The target is the phenylacetic acid degradation protein from Betaproteobacteria.

Target sequence: MVLALPYSDRVTQQQGGFHGGAMGALADIAGGYAGLTVAPEGMEVTTAEYKINFLASFSSGELQATGQVVRTGKRLIVTTAEVRHVAPDGTVSDCALMQQTLVPVPRAYA

Starting antibody Fv, with VH and VL each numbered sequentially: VH: QVQLVQSGAEVKKPGASVKVSCKGSGYNFKYNRVHWVRQAPGQRLEWIGEIIPFNGGPRYNQKFKGRVTLTVDISASTAYMELSSLRSEDTAVYYCARYRIKRFYIDIWGQGTLVTVSS VL: DVVMTQSPLSLPVTPGEPASISCRSSQSDNGIYFYFAYNWYLQKPGQSPQLLIYGVSNRFSGVPDRFSGSGSGTDFTLKISRVEAEDVGVYYCMQTQETPYTFGQGTKVEIK

Backbone model:
């Protein structure tokens, strides 16, 4: 599952560069959607926890997060998300790495 | 094998109602959204709304709210779209389609049902 | 509503030559884009639409490899590397990120 976050003033920290909270949100959403693809029928997922490592900072282009399922269990789903920077010239660099635990919960409404 | 089969063409007068059926087979009907899309002659595809059989509430394009009702009969694996107060501009082909909740796309379309509204 | 704008609207093409169709979303560029919510459909003459490309760049099962998709931001492109007679029809881009879900105007591809 691929999501993107363009660089803008709304997602930057005070010194420039993408805000850590925005990178975390992007990674959490990517891992969550990945986990949803393997959730039991009639269930959705919620994040119990995640850990993120910020590997580099960028002030241009966009971030792309790719979520992947590591383990599907009855009570827990483990995902990862890789966050990469795509520069305006197309150069791709590592930006952040996240590991996440999701919990299946009953779906109230789709 | 996976298919959506719709009811036949209908001719209606202005002010009448029409109810189109859409029977799904070859997949788990309960856990996949049914979308309704129409196409007037020479016009683009237009989303009408969706319904999830599993737990219910339809969502409508605001343009059709108040005139369209989406329902399902899970035991028959059949979705229904009812459009009331028909006008000539409602003349279109009406499609049902399966939206894969876990894949985030529409992948299977019904054959379409032509609804003609003429006086 | 998110407006999907296609170009060109009519595309006559010689068999064996490439074709390129663009689609632009009116969605703001200051939020998160769900690239998985952008898809391409083909409606052949007299038929229902069929899925070609999902998530900007992924070919649906059974779709020939002459079809490819790409995009960034709000700009998406469908390419056919060598148009064949069976590729005629109307091509639509679609977004499912925000309701109401919306389609582009369609691009009619035909053999000249």
């Amino acid at each position: 599952m691929v999501l993107a976050l363009p660089y803008s003033d709304r997602v930057t920290q005070q010194q420039g560069g993408f805000h850590g909270g925005a990178m975390g949100a992007l990674a959490d959403i990517a891992g969550g959607y990945a986990g949803l693809t393997v959730a039991p029928e009639g269930m959705e997922v919620t994040t119990a926890e995640y850990k993120i490592n910020f590997l580099a900072s960028f002030s241009s282009g966009e971030l792309q997060a790719t979520g992947q399922v590591v383990r599907t269990g009855k009570r827990l789903i483990v995902t990862t998300a890789e966050v990469r920077h795509v520069a305006p010239d197309g150069t791709v660099s590592d930006c952040a790495l996240m590991q996440q635990t999701l919990v299946p919960v009953p779906r109230a409404y789709a | 094998q996976v298919q959506l089969v719709q009811s036949g063409a209908e001719v209606k007068k202005p002010g009448a109602s029409v109810k189109v059926s859409c029977k799904g087979s070859g997949y788990n009907f309960k856990y996949n959204r049914v979308h309704w899309v129409r196409q007037a002659p020479g016009q683009r595809l237009e989303w009408i709304g969706e319904i999830i059989p599993f737990n219910g509430g339809p969502r409508y394009n605001q343009k059709f709210k108040g005139r369209v009702t989406l329902t399902v009969d899970i035991s028959a694996s059949t979705a229904y779209m009812e459009l009331s107060s028909l006008r000539s501009e409602d003349t279109a082909v009406y499609y049902c389609a399966r939206y894969r909740i876990k894949r985030f796309y529409i992948d299977i379309w019904g054959q379409g049902t032509l609804v003609t509204v003429s006086s | 509503d998110v407006v999907m704008t296609q170009s060109p609207l009519s595309l006559p093409v010689t068999p064996g030559e490439p074709a390129s169709i663009s689609c632009r979303s009116s969605q703001s560029d200051n939020g998160i884009y769900f690239y998985f919510a952008y898809n391409w459909y083909l409606q052949k003459p007299g038929q229902s639409p069929q899925l070609l490309i999902y998530g900007v760049s992924n070919r649906f099962s059974g779709v020939p490899d002459r079809f490819s998709g790409s995009g960034s931001g709000t700009d998406f492109t469908l390419k056919i590397s060598r148009v064949e007679a069976e590729d005629v029809g109307v091509y639509y881009c679609m977004q499912t990120q925000e309701t109401p879900y919306t389609f582009g105007q369609g691009t009619k591809v035909e053999i000249k």

All structures and binding outcomes here are computed rather than measured.

## Variant 1: VH 103

The edit is VH Arg103 to Ser in CDR-H3. The starting design has no reliable pose, so the arginine's contacts are unknown. This variant is predicted to bind about equally well. Its pose is just as uncertain, leaving no contacts to interpret, and the start remains the working design.

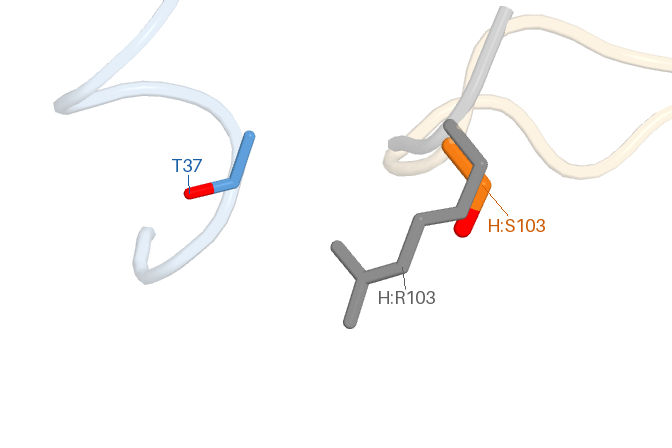
VH Arg103 to Ser, with the old side chain gray, the new one orange and target Thr37 blue. Dashes in these pictures mark polar contacts in a single prediction; the text goes by what most predictions agree on, which may be fewer bonds.

## Variant 2: VH 101

VH Ile101 to Tyr changes another CDR-H3 residue whose contacts are unknown. Where this edit is made, predicted affinity climbs. The complex now has a defined pose, with VH Tyr101 hydrogen bonding to target Glu44. A polar side chain probably suits this charged neighborhood better than isoleucine does. The edit is carried forward.

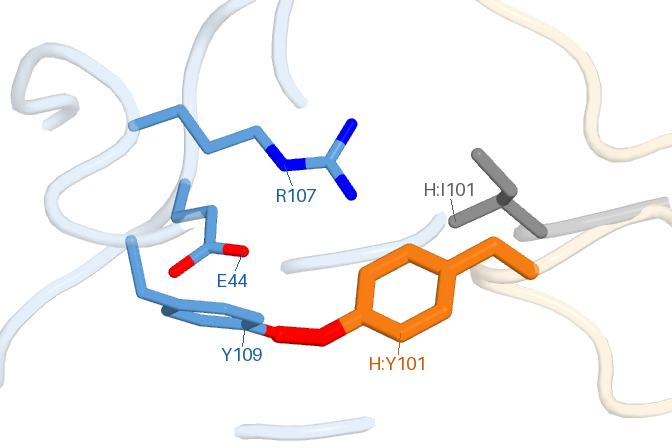
VH Ile101 to Tyr, with target Glu44, Arg107 and Tyr109.

## Variant 3: VL 33

VL Tyr33 to Ile alters a CDR-L1 residue whose backbone hydrogen bonds to that of target Ala4. With this edit, the binder's modelled hold is essentially unchanged. Isoleucine keeps the bond and rests against target Pro6, while VH Asn28 loses its hydrogen bond to target Glu41. A backbone contact plausibly tolerates different side chains. The edit is not kept.

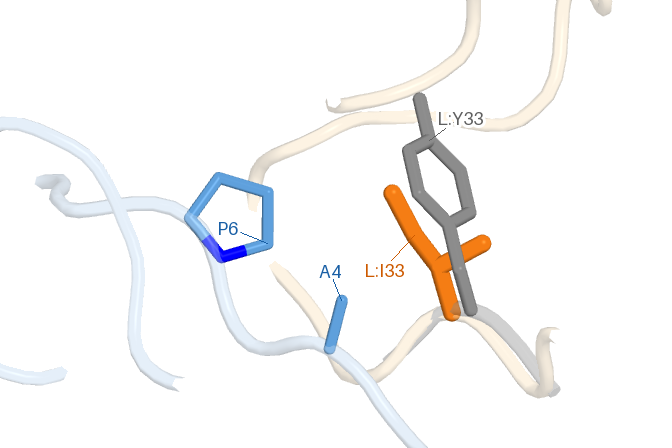
VL Tyr33 to Ile, with target Ala4 and Pro6.

## Variant 4: VH 102

Next is VH Lys102 to Met in CDR-H3. The lysine lies against target Leu36 and hydrogen bonds to the backbone of target Ala39, Pro40 and Met43. Computed binding is far weaker than that of the working design, and no clear pose emerges. Methionine is similarly long but lacks the ammonium group that donates to backbone carbonyls, which likely explains the loss. Lysine stays.

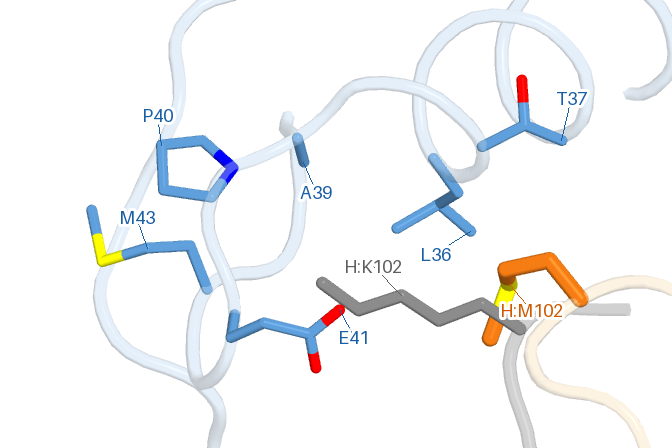
VH Lys102 to Met, with target Leu36, Ala39, Pro40 and Met43.

## Variant 5: VH 31, VL 34 and VL 35

This combines VH Tyr31 to Asp, VL Phe34 to Trp and VL Tyr35 to Ala. In CDR-H1, Tyr31 contacts target Glu41 and Gly42. In CDR-L1, Phe34 touches target Leu3 and Tyr33, while Tyr35 pairs backbones with target Val2, packs against target Val2, Ala4 and Gln64, and hydrogen bonds to target Glu62.

The combination is predicted to weaken binding greatly and is dropped. The binder can no longer be placed reliably. Removing two contacting rings and enlarging a third may spoil the fit, but no single edit can be blamed.

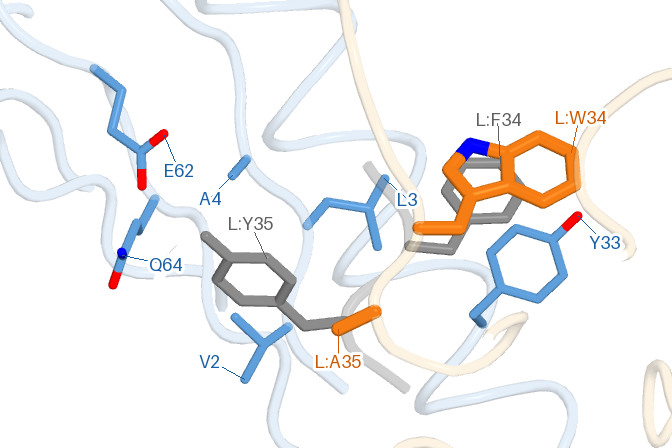
VL Tyr35 to Ala and Phe34 to Trp, with target Val2, Leu3, Ala4, Tyr33, Glu62 and Gln64.

## Variant 6: VL 33

VL Tyr33 to Val revisits the backbone partner of target Ala4. If it is applied, binding is expected to stay flat. The backbone bond survives, again suggesting that the side chain is secondary. Hydrogen bonds from VH Asn28 to target Glu41 and from VH Lys102 to the target Met43 backbone disappear at little apparent cost. The working design stands.

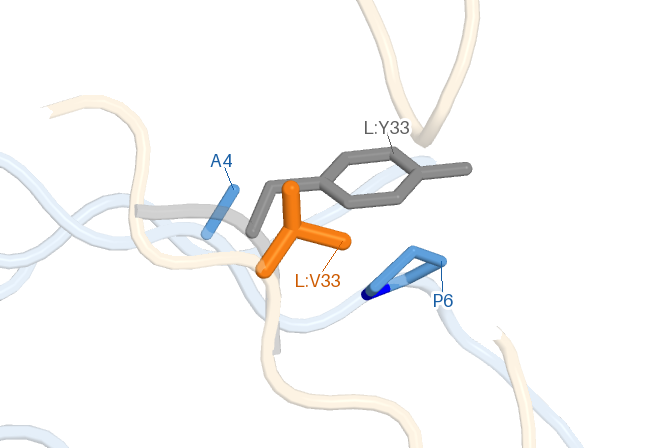
VL Tyr33 to Val, with target Ala4 and Pro6.

## Variant 7: VH 31, VH 104 and VL 35

The edits are VH Tyr31 to Ile, VH Phe104 to Tyr and VL Tyr35 to Arg. On the target, the old residues respectively touch Glu41 and Gly42; Tyr33; and Val2, Ala4, Glu62 and Gln64. This variant is predicted to bind worse and is set aside. It has no dependable pose. Disturbed aromatic packing is a possible cause, though the three effects cannot be separated here.

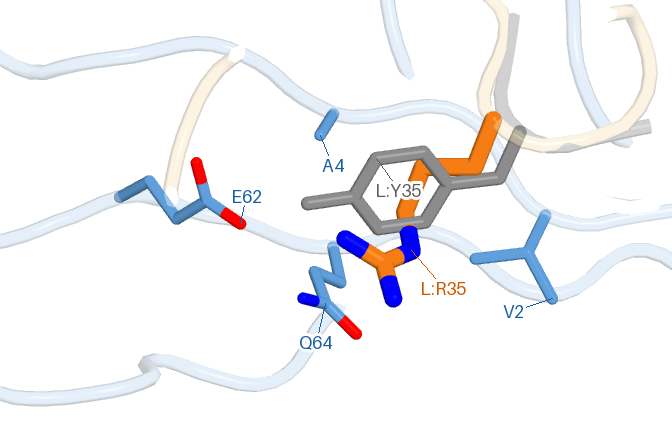
VL Tyr35 to Arg, with target Val2, Ala4, Glu62 and Gln64.

## Variant 8: VH 31, VL 35 and VL 36

VH Tyr31 to Phe and VL Tyr35 to Ser change the same two contacting tyrosines. They come with VL Phe36 to Leu in CDR-L1, where the phenylalanine sits against target Met1, Leu3 and Tyr33 and pairs backbones with target Val2. Where these edits are made, computed affinity falls sharply. The pose becomes uncertain, perhaps because two neighboring VL rings are gone, although the VH edit could contribute. None is kept.

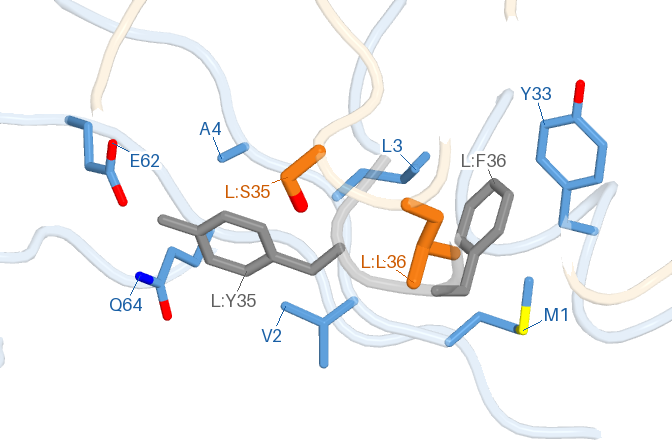
VL Phe36 to Leu and Tyr35 to Ser, with target Met1 through Ala4, Tyr33, Glu62 and Gln64.

## Variant 9: VH 104

VH Phe104 to Tyr now comes alone, adding a hydroxyl to the CDR-H3 ring that meets target Tyr33. With this edit, the predicted hold loosens, and the binder finds no convincing placement. The hydroxyl may be costly to bury without a partner. Phenylalanine stays.

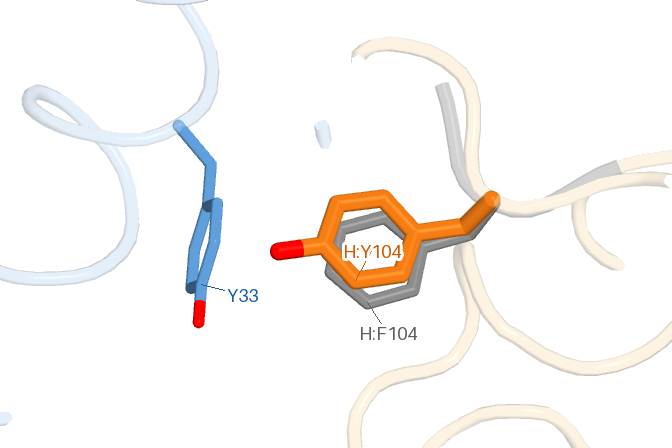
VH Phe104 to Tyr, with target Tyr33.

## Variant 10: VH 33

VH Arg33 to Trp replaces a CDR-H1 residue with no consistent target contact. Modelled binding is on par with that of the working design. Tryptophan reaches target Tyr109, but that packing apparently adds little, and the edit is not adopted.

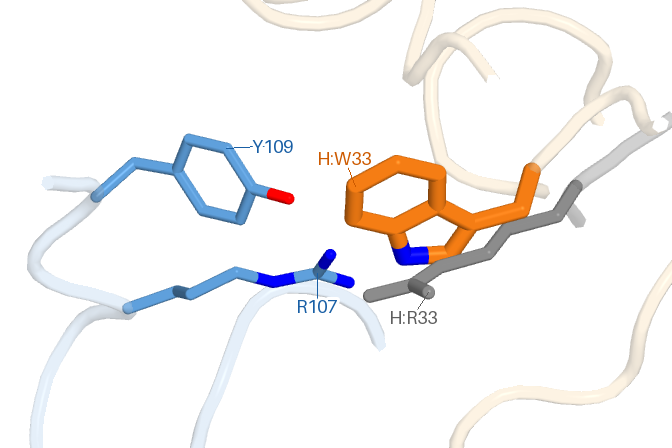
VH Arg33 to Trp, with target Arg107 and Tyr109.

## Variant 11: VH 101

VH Tyr101 to Glu replaces the hydrogen bond partner of target Glu44. The edit is predicted to leave binding about the same. Glutamate packs against target Arg107 and forms a salt bridge with it, so one polar interaction seems to substitute for another. The working design keeps tyrosine.

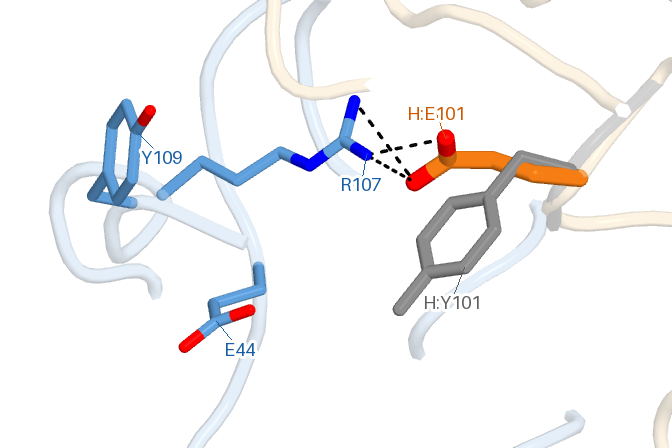
VH Tyr101 to Glu, with target Glu44, Arg107 and Tyr109.

## Variant 12: VH 28, VL 33 and VL 96

Here VH Asn28 to Thr joins VL Tyr33 to Ile and VL Thr96 to Ala. Asn28 in CDR-H1 hydrogen bonds to target Glu41, VL Tyr33 pairs with target Ala4, and Thr96 in CDR-L3 makes no lasting contact. If all three are applied, predicted binding stays level. VH Thr28 only grazes target Glu41, VL Ile33 keeps the backbone bond and touches target Pro6, and VL Ala96 remains unengaged. These side chains probably contribute little, and the edits are left behind.

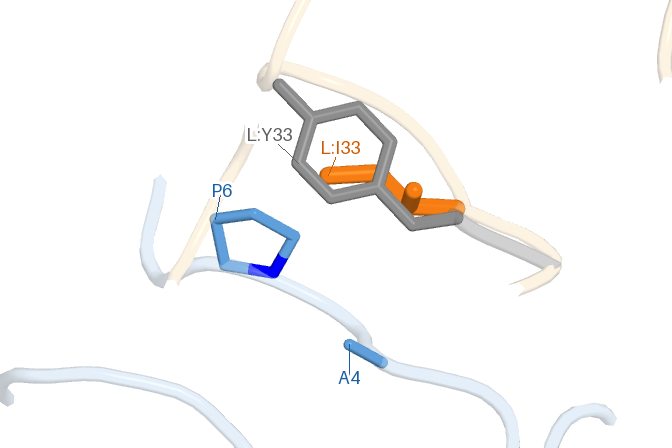
VL Tyr33 to Ile, with target Ala4 and Pro6.

## Variant 13: VL 35

VL Tyr35 to Pro changes the residue that pairs backbones with target Val2 and also contacts target Ala4, Glu62 and Gln64. This variant is predicted to bind far worse, with no settled pose. Proline lacks both the aromatic ring and a backbone NH, so it probably disrupts packing and pairing together. Tyrosine stays.

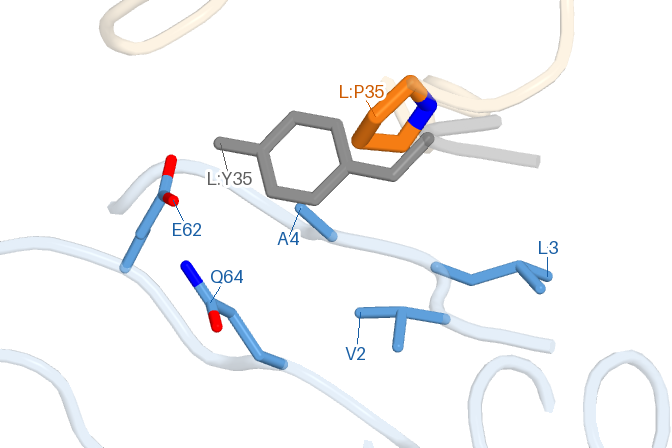
VL Tyr35 to Pro, with target Val2, Leu3, Ala4, Glu62 and Gln64.

## Variant 14: VL 36

VL Phe36 to Tyr adds a hydroxyl to the ring lying among target Met1, Leu3 and Tyr33. Where this edit is made, modelled affinity drops steeply, and the pose is unresolved. This largely nonpolar patch likely has neither room nor a partner for the hydroxyl. The edit is discarded.

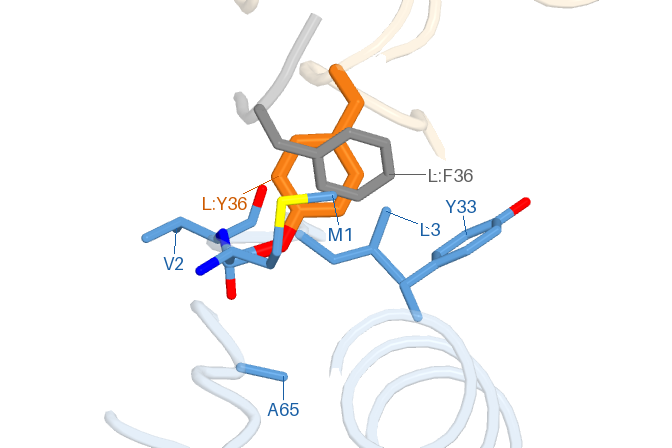
VL Phe36 to Tyr, with target Met1, Val2, Leu3, Tyr33 and Ala65.

## Variant 15: VH 33

VH Arg33 to Asp reverses the charge of a residue with no regular target partner. With this edit, the predicted hold tightens greatly, giving a new working design.

VH Asp33 forms a salt bridge with target Arg107, which VH Ile52 now touches too. VH Tyr101 trades its bond to target Glu44 for bonds to the backbone of target Gly42 and Met43. Hydrogen bonds from VH Asn28 to target Glu41 and from VH Lys102 to the target Pro40 backbone are lost. Since tryptophan also removes the positive charge without benefit, the gain probably comes from supplying a negative one.

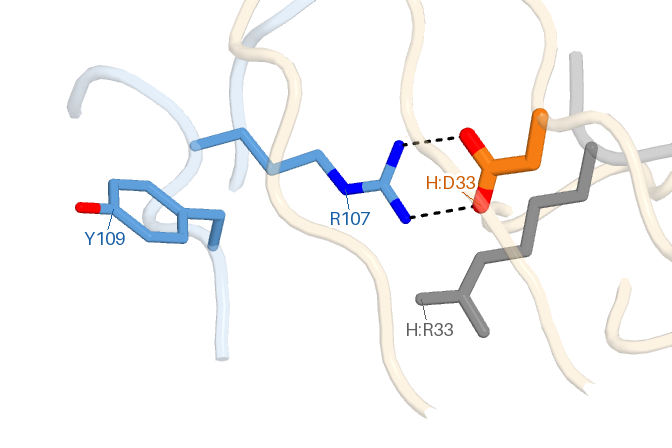
VH Arg33 to Asp, with target Arg107 and Tyr109.

## Variant 16: VH 54, VL 29 and VL 33

The edits are VH Phe54 to Gln, VL Asp29 to Arg and VL Tyr33 to Ile. Phe54 in CDR-H2 rests on target Gly42 and Arg107, Asp29 in CDR-L1 has no stable contact, and VL Tyr33 pairs with target Ala4 and now touches target Pro6. Computed binding is stronger than that of the working design, so all three are carried forward.

VH Gln54 touches only target Gly42, VL Arg29 stays unengaged, and VL Ile33 both pairs with and packs against target Ala4. VL Asn30 loses contact with target Arg10. These contacts do not explain the gain, and no one edit can be credited.

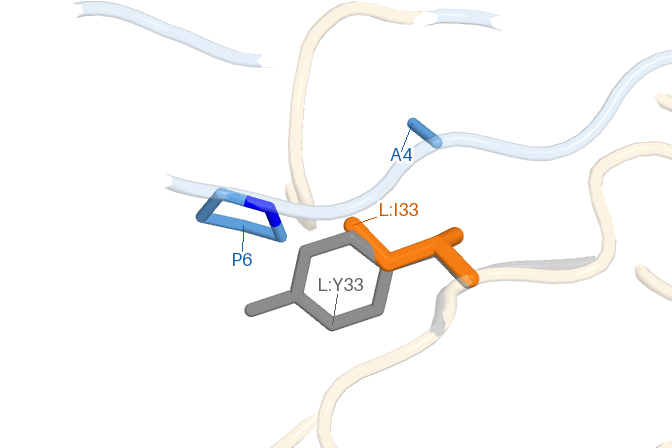
VL Tyr33 to Ile, with target Ala4 and Pro6.

## Variant 17: VH 54, VH 55 and VL 36

This combines VH Gln54 to Met, VH Asn55 to Asp and VL Phe36 to Leu. On the target, the old residues respectively touch Gly42; Tyr109; and Met1, Leu3 and Tyr33. The set is predicted to weaken binding greatly and is not kept.

The binder shifts. VL Leu36 pairs backbones with target Val2 and packs against target Val2, Ala4 and Gln64, much as VL Tyr35 does in earlier poses. VH Met54 just brushes target Tyr109, which VH Asp55 still contacts. Some new VH contacts form, but VH Asp33 and Ile52 lose target Arg107, and VH Tyr101 leaves target Leu36. CDR-L1 may have slipped out of register, though the responsible edit is not isolated.

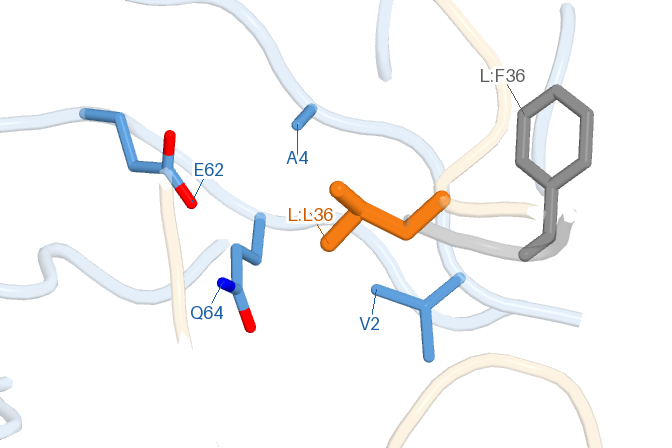
VL Phe36 to Leu, with the old binder laid onto the new pose beside target Val2, Ala4, Glu62 and Gln64.

## The overall result and what the predictions favor

Variant 16 is the best design, predicted to bind far better than the start, with moderate confidence in its interface. It carries VH Arg33 to Asp, Phe54 to Gln and Ile101 to Tyr, plus VL Asp29 to Arg and Tyr33 to Ile.

Final sequence: VH: QVQLVQSGAEVKKPGASVKVSCKGSGYNFKYNDVHWVRQAPGQRLEWIGEIIPQNGGPRYNQKFKGRVTLTVDISASTAYMELSSLRSEDTAVYYCARYRYKRFYIDIWGQGTLVTVSS VL: DVVMTQSPLSLPVTPGEPASISCRSSQSRNGIIFYFAYNWYLQKPGQSPQLLIYGVSNRFSGVPDRFSGSGSGTDFTLKISRVEAEDVGVYYCMQTQETPYTFGQGTKVEIK

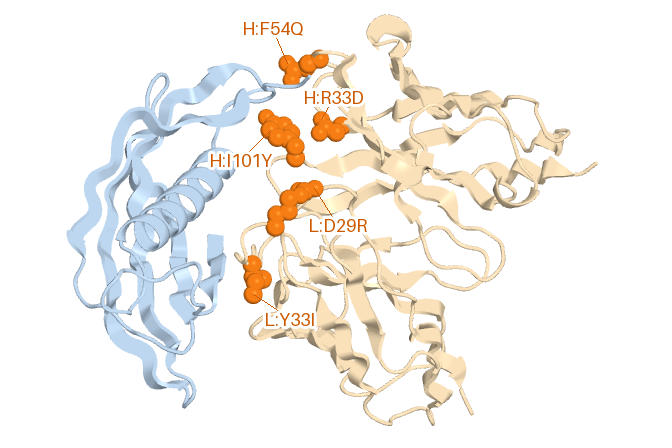
The final complex, with the target pale blue, the binder pale orange and side chains that differ from the start as orange spheres.

In VL, the predictions favor a CDR-L1 that pairs backbones with target Val2 and Ala4 and lays aromatic rings at positions 34 to 36 over the target's first residues and Tyr33. VL 33 accepts tyrosine, isoleucine or valine.

In VH, they favor aspartate at 33 facing target Arg107, a polar residue such as tyrosine or glutamate at 101, lysine at 102 to bond with the target backbone, and phenylalanine at 104 against target Tyr33.

They disfavor a ring hydroxyl at VL 36 or VH 104, methionine at VH 102 and proline at VL 35. Other replacements of VL Tyr35, and those of VH Tyr31 and VL Phe34, also deserve caution, as does leucine at VL 36, although that evidence comes only from combined edits.